Side-chain changes in a nanobody designed against ATG12

The target is the ubiquitin-like protein ATG12 from Phaseolus.

Target sequence: MSAESPSSVRKVVIHLRATGDAPILKQSKFKIAGTDKFAKVIDFLRRQLHRETLFVYVNSAFSPNPDELVIDLFNNFGFDGKLVVNYACSMAWG

Starting nanobody, numbered sequentially rather than by an antibody scheme: DVQLQASGGGSVQAGGSLRLSCVASQNISIFSSLGWYRQVPGSQRERVALIYRGRTAYAGSVEGRFTISRDNAKNSIYLQMNNLKPEDSAVYYCRAGSSGQYWGQGTQVTVSS

Modelled complex:
């Protein structure tokens, strides 16, 4: 939980991308505070898909820990102003 | 104030191997991320391999062929590149940090067909 005001928090653009047989979400792009943990993205996906079991990854196959900060993931895995987060209902990449 | 010196580049034929080294002027254990990037003229610098908070990540194009590693005692980061292809030709740069970034000068890798 962030104690900072909204005006002092950097926002990260998240782009959710369905992979495998996962359904394409109606809302797949949004902004999140860089100080939020990755768990917030995972929780959003679980709620939207009504699923407890999801495979969530960035890059080709890196699954971030839920406790990692979104800004750290953006600085290391982001491109073109956004962090692309892939999700799948089943393990498809090996 | 952190200096990174990359070396180990060179010319090899396709299918060959190279090992890149990057020596830091400070203890590399303080960085949350250590990585290798590459760039060809006219393109953006591409993320190749990363150690991020103790976990590794690779670009899909190098997965299974390249291995990033570190030696904290030598303040060094390595990239073992096997089964090299002409499309791997680039200047390779090492990087340390997470929010702040330190870059090496780069080392040229040229893979001939």
């Amino acid at each position: 939980m962030s104690a900072e005001s909204p005006s002092s928090v950097r926002k990260v653009v998240i782009h959710l991308r369905a992979t495998g047989d996962a359904p394409i979400l109606k809302q797949s792009k949004f902004k999140i505070a860089g100080t939020d943990k990755f768990a917030k993205v995972i929780d959003f996906l679980r709620r939207q898909l009504h699923r407890e079991t999801l495979f969530v990854y960035v890059n080709s196959a890196f699954s971030p820990n839920p406790d990692e900060l979104v800004i750290d993931l953006f600085n290391n895995f982001g491109f073109d102003g956004k962090l692309v987060v892939n999700y799948a209902c089943s393990m498809a990449w090996g | 104030d952190v200096q990174l010196q990359a070396s180990g580049g060179g010319s090899v034929q396709a299918g060959g191997s190279l090992r890149l080294s990057c020596v830091a002027s400070q203890n590399i254990s303080i960085f949350s991320s250590l990585g290798w990037y590459r760039q060809v003229p006219g393109s953006q610098r591409e993320r190749v391999a990363l150690i991020y908070r103790g976990r590794t990540a690779y670009a899909g194009s190098v997965e299974g062929r390249f291995t990033i590693s570190r030696d904290n005692a030598k303040n060094s980061i390595y990239l073992q590149m096997n089964n090299l292809k002409p499309e791997d030709s680039a200047v390779y740069y090492c990087r340390a940090g997470s929010s702040g970034q330190y870059w090496g000068q780069g080392t040229q890798v040229t893979v001939s067909s």

All structures and shifts in binding described here are computed, and none has been confirmed by measurement.

The first candidate, with tryptophan in place of the binder's Tyr52 (CDR2) and leucine in place of Gln101 (CDR3), probably binds less strongly than the starting design. Tyr52 lies against the target's Phe62, Glu68, Leu73, Asn76 and Phe77 and hydrogen-bonds to Glu68, while Gln101 makes no lasting contact. Tryptophan lacks tyrosine's hydroxyl, but the variant has no reliable pose to show whether that matters.

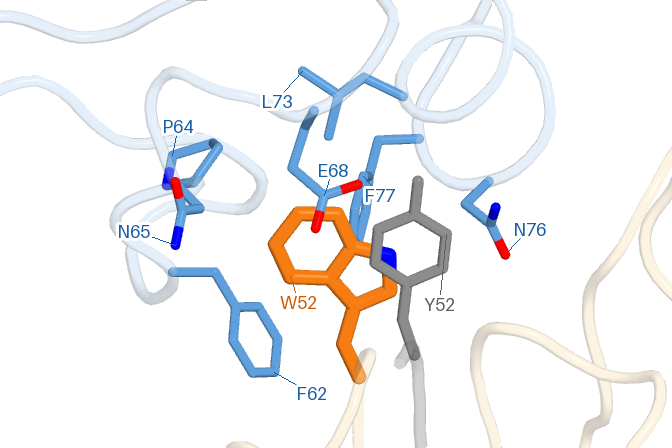
Tryptophan in place of Tyr52 near Phe62, Glu68 and Phe77, with the old side chain gray, the new one orange and target residues blue. The close-ups each come from a single predicted structure, whose polar contacts are dashed; some don't hold up in repeat predictions, and the text doesn't count them.

With lysine in place of Arg53, alanine in place of Arg55 (both CDR2) and tyrosine in place of Ser98 (CDR3), predicted binding falls relative to the start. Arg53 and Ser98 only graze the target, whereas Arg55 rests on its Phe62 and hydrogen-bonds to its Ser63 backbone. Alanine is too short for either role, a possible cause, although the new pose is uncertain.

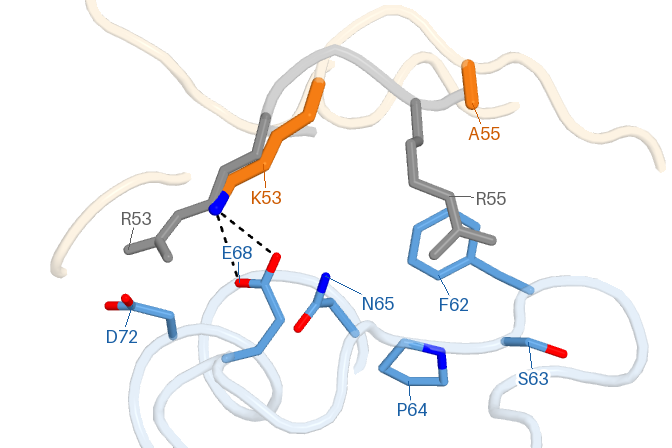
Alanine in place of Arg55 and lysine in place of Arg53, near the target's Phe62, Ser63 and Glu68.

A candidate with glutamine in place of Arg55, phenylalanine in place of Ala57 (CDR2) and leucine in place of Gln101 is predicted to be a better binder than the start. Gln55 stays against the target's Phe62 but gives up the Ser63 bond. Phe57 reaches Phe77 as well as Phe62, and Leu101 newly meets Asn75. The added nonpolar contact may outweigh the losses, which include binder Arg47 against Phe77 and the backbone bond from binder Tyr58 to Asn59. All three changes are kept.

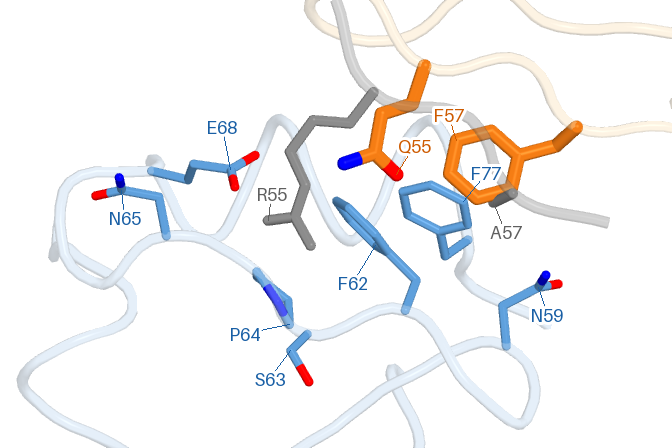
Glutamine in place of Arg55 and phenylalanine in place of Ala57, near the target's Asn59, Phe62 and Phe77.

Asparagine in place of Arg53, with threonine in place of Ser99 (CDR3), should bind more tightly than the best design so far. By now Arg53 forms salt bridges with the target's Glu68 and Asp72. Asn53 instead hydrogen-bonds to Glu68, and Thr99 bonds to Asp72 where serine had no stable contact. Both acids thus retain a partner, and both changes are carried forward.

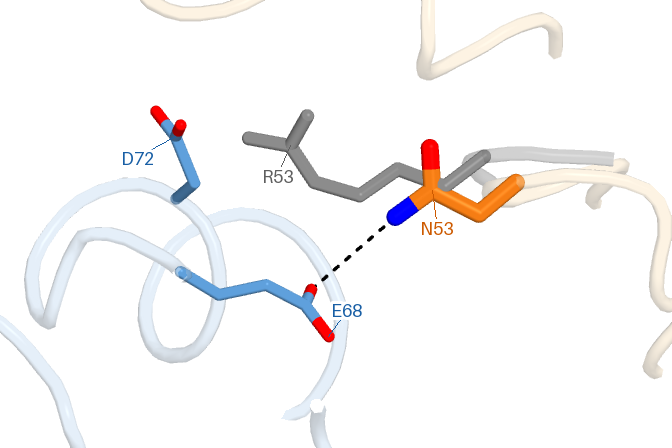
Asparagine in place of Arg53, beside the target's Glu68 and Asp72.

The candidate with phenylalanine in place of Tyr52 and glutamate in place of Ser98 probably binds much less strongly than the best design so far. No dependable pose emerges. Phenylalanine removes the hydroxyl available to the target's Glu68, and glutamate brings negative charge near its Asp72, so either could contribute.

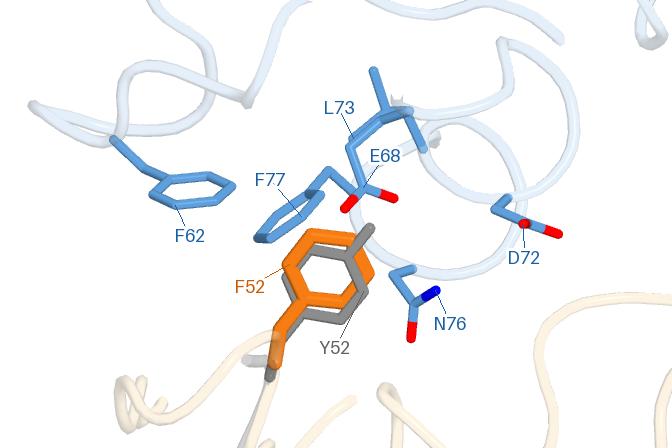
Phenylalanine in place of Tyr52, near the target's Phe62, Glu68 and Phe77.

With tyrosine in place of Asn53 and methionine in place of Phe57, predicted binding drops sharply from the best design so far. The variant cannot be placed with confidence. Methionine is nonpolar but may suit the target's Phe62 and Phe77 less than a flat ring does, and the residue bonding to Glu68 changes too.

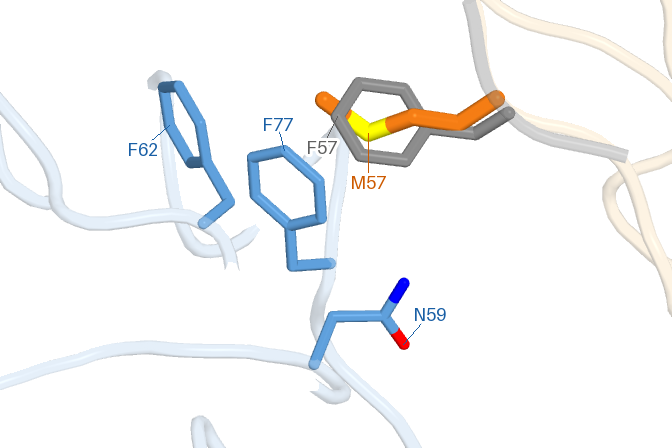
Methionine in place of Phe57, near the target's Phe62 and Phe77.

Lysine in place of Asn53, alanine in place of Phe57 and serine in place of Thr99 give a far worse predicted binder than the best design so far. The pose is unresolved, but the changes restore residues that earlier failed to reach the target's Phe77 and Asp72. Lysine's charge near Glu68 apparently cannot compensate.

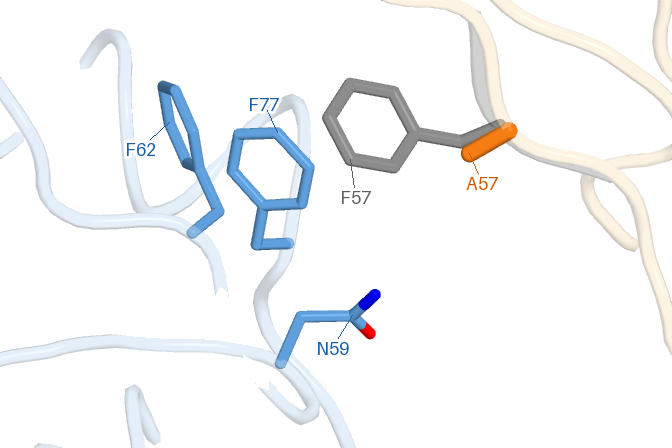
Alanine in place of Phe57 near the target's Phe62 and Phe77, overlaid on the earlier design's pose.

The candidate with arginine in place of Tyr52, isoleucine in place of Phe57 and serine in place of Thr99 should bind far less tightly than the best design so far. It has no trustworthy pose. The binder loses its rings against the target's Phe62 and Phe77, and arginine plausibly brings unwelcome charge to that nonpolar patch.

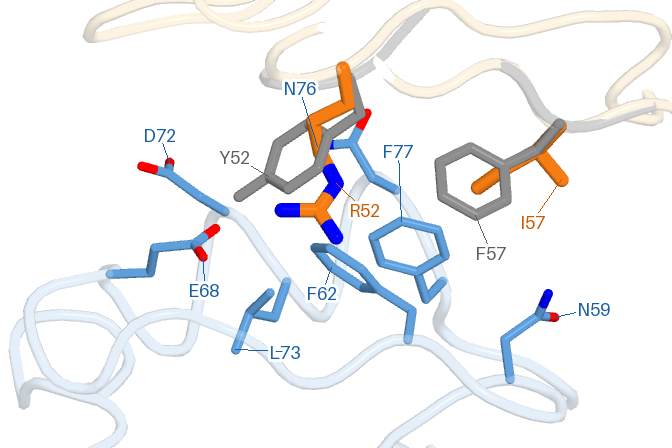
Arginine in place of Tyr52 and isoleucine in place of Phe57 near the target's Phe62 and Phe77, overlaid on the earlier pose.

With lysine in place of Asn53, arginine in place of Gln55, serine in place of Phe57 and serine in place of Gly100 (CDR3), the nanobody probably binds much more weakly than the best design so far. Its placement is uncertain. Gly100 has no regular contact to lose, whereas small, polar Ser57 is unlikely to cover the target's phenylalanines.

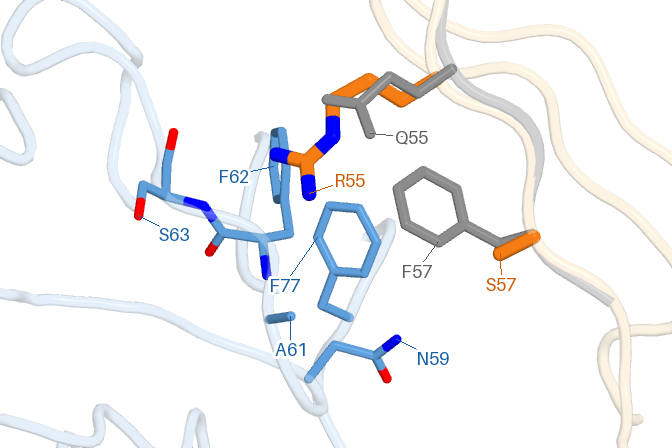
Serine in place of Phe57 and arginine in place of Gln55 near the target's Phe62 and Phe77, overlaid on the earlier pose.

Arginine in place of Asn53 and isoleucine in place of Thr56 (CDR2) leave predicted binding about level with the best design so far. Arg53 regains salt bridges to the target's Glu68 and Asp72, but binder Thr99 loses its bond to Asp72, perhaps an even trade. Neither residue at position 56 engages the target steadily. The changes are not kept.

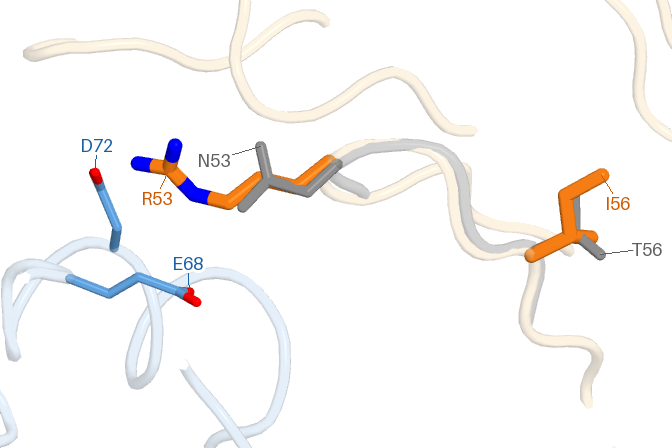
Arginine in place of Asn53 and isoleucine in place of Thr56, with the target's Glu68 and Asp72.

Serine in place of Phe57 and lysine in place of Thr99 yield a far poorer predicted binder than the best design so far, with no credible pose. Lysine could in principle pair with the target's Asp72, but it replaces an existing hydrogen bond, and the ring against Phe62 and Phe77 is again missing.

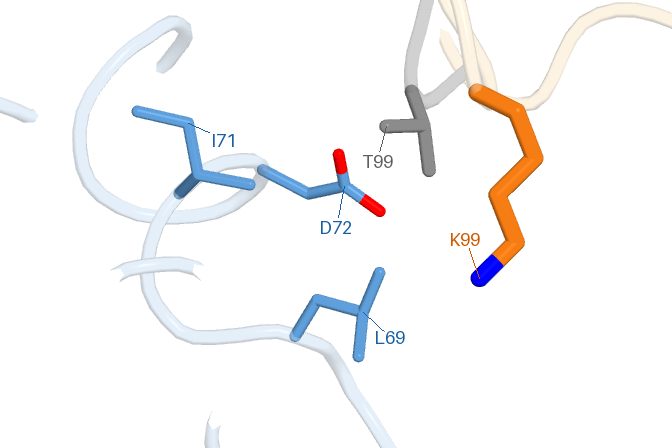
Lysine in place of Thr99 near the target's Leu69 and Asp72, overlaid on the earlier pose.

A candidate with asparagine in place of Ser32 (CDR1), tryptophan in place of Tyr52, arginine in place of Asn53 and serine in place of Gly100 should bind more tightly than the best design so far. Trp52 lies against the target's Phe62, Asn76 and Phe77, giving up Leu73 and Glu68. Arg53 forms a salt bridge with Glu68 while Thr99 keeps Asp72. Positions 32 and 100 make no consistent contact. Tryptophan may suit this setting better than the first candidate's because Phe57 now shares the patch, although no change is isolated. All four are retained.

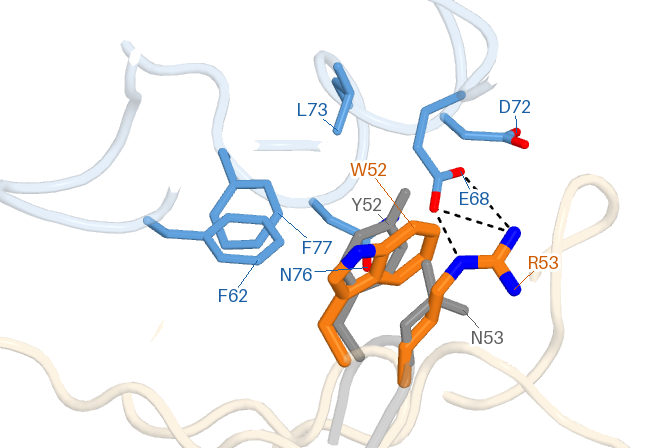
Tryptophan in place of Tyr52 and arginine in place of Asn53, near the target's Phe62, Glu68 and Phe77.

With arginine in place of Leu50 (CDR2), alanine in place of Trp52 and asparagine in place of Arg95 (CDR3), the nanobody probably binds far less strongly than the best design so far. No reliable pose remains. Leu50 and Trp52 cover the target's Asn76 and Phe77, and Arg95 hydrogen-bonds to Asn76 and the Asn75 backbone, so the changes likely undermine the hold on this helix.

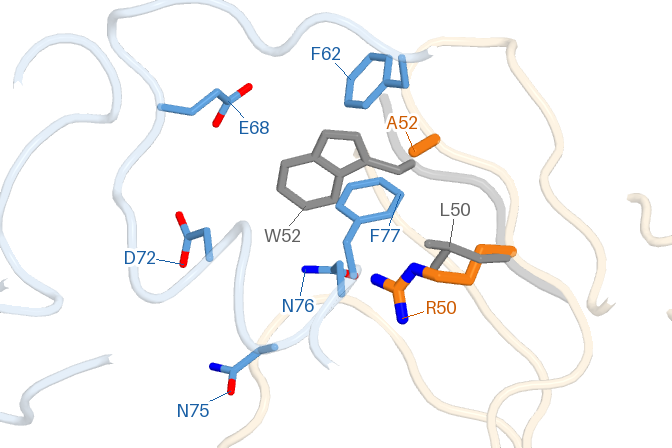
Alanine in place of Trp52 and arginine in place of Leu50 near the target's Asn76 and Phe77, overlaid on the earlier pose.

Tyrosine in place of Trp52, serine in place of Phe57, lysine in place of Thr99 and histidine in place of Leu101 send predicted binding far below the best design so far. The pose is undetermined. Tyrosine served earlier designs, so suspicion falls more on the residues replaced opposite the target's phenylalanines, Asp72 and Asn75, especially as Ser57 with Lys99 has already fared poorly.

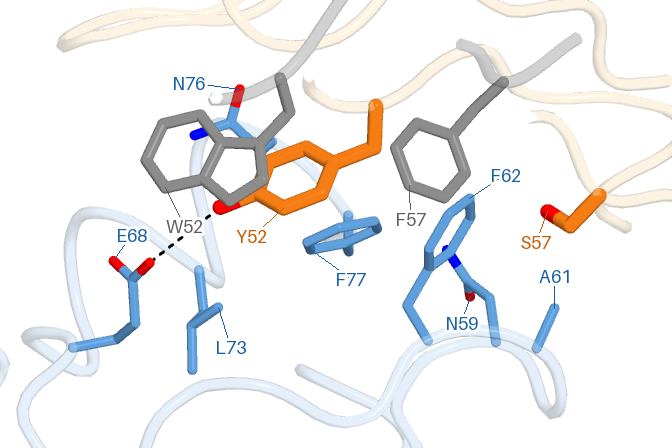
Tyrosine in place of Trp52 and serine in place of Phe57, near the target's Phe62 and Phe77.

The candidate with phenylalanine in place of Leu50, tyrosine in place of Arg53 and glycine in place of Thr99 is predicted to be a much worse binder than the best design so far. Phe50 still meets the target's Asn76 and Phe77, and binder Arg47 gains a bond to the Gly78 backbone. However, Tyr53 swaps the Glu68 salt bridge for a hydrogen bond, and Gly99 only brushes Asp72. Weaker pairing with these acids may contribute, but the contacts do not fully explain so large a fall.

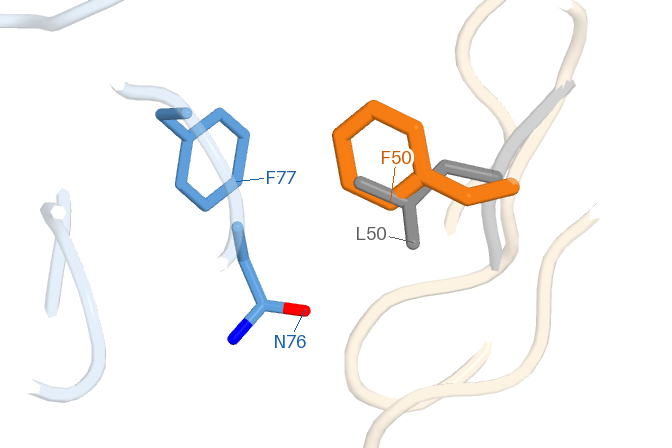
Phenylalanine in place of Leu50 beside the target's Asn76 and Phe77, with the old binder overlaid on the new pose.

Tyrosine in place of Leu50, tyrosine in place of Arg53, valine in place of Gln55 and histidine in place of Ser98 should bind far less tightly than the best design so far. The model settles on no clear pose. The charge facing the target's Glu68 is gone, valine may fall short of Phe62, and Tyr50 may crowd Asn76 and Phe77.

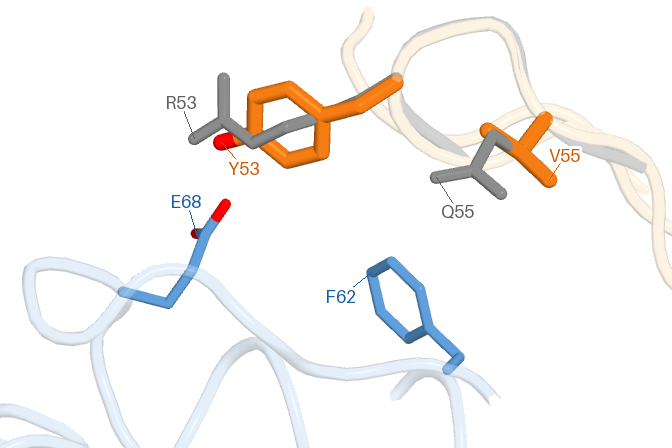
Tyrosine in place of Arg53 and valine in place of Gln55 near the target's Phe62 and Glu68, overlaid on the earlier pose.

The best design overall carries Asn32, Trp52, Gln55, Phe57, Thr99, Ser100 and Leu101, with the original Arg53 restored. It is predicted to bind far better than the start, with moderate confidence in the modelled interface.

Final sequence: DVQLQASGGGSVQAGGSLRLSCVASQNISIFNSLGWYRQVPGSQRERVALIWRGQTFYAGSVEGRFTISRDNAKNSIYLQMNNLKPEDSAVYYCRAGSTSLYWGQGTQVTVSS

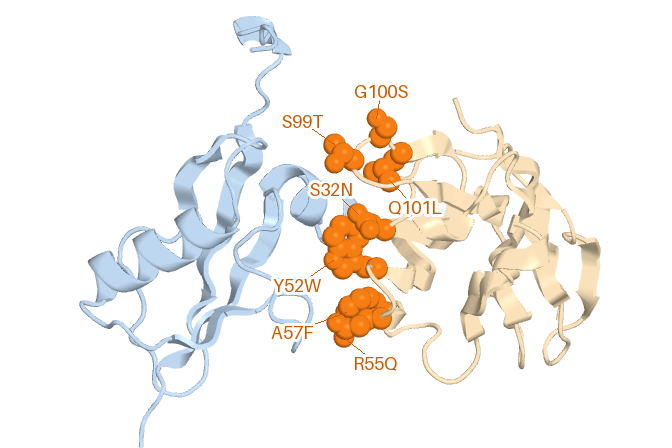
The final complex, with the target pale blue, the binder pale orange and side chains that differ from the start as orange spheres.

The predictions favor covering the target's Phe62 and Phe77 with aromatic residues at binder positions 52 and 57, flanked by Leu50 and Gln55. They favor hydrogen-bond donors for the target's acids: arginine or asparagine at 53 for the loop residue Glu68, and threonine at 99 for Asp72 on the helix. Binder Ser33, framework Arg47 and Arg95 supply hydrogen bonds around the target's Asn76, while Leu101 rests on Asn75. The predictions disfavor replacing Phe57 with a nonaromatic residue, putting a small or charged residue at 52, replacing Leu50, and leaving Asp72 without a partner. Because every candidate combines changes, these preferences are inferences from recurring patterns.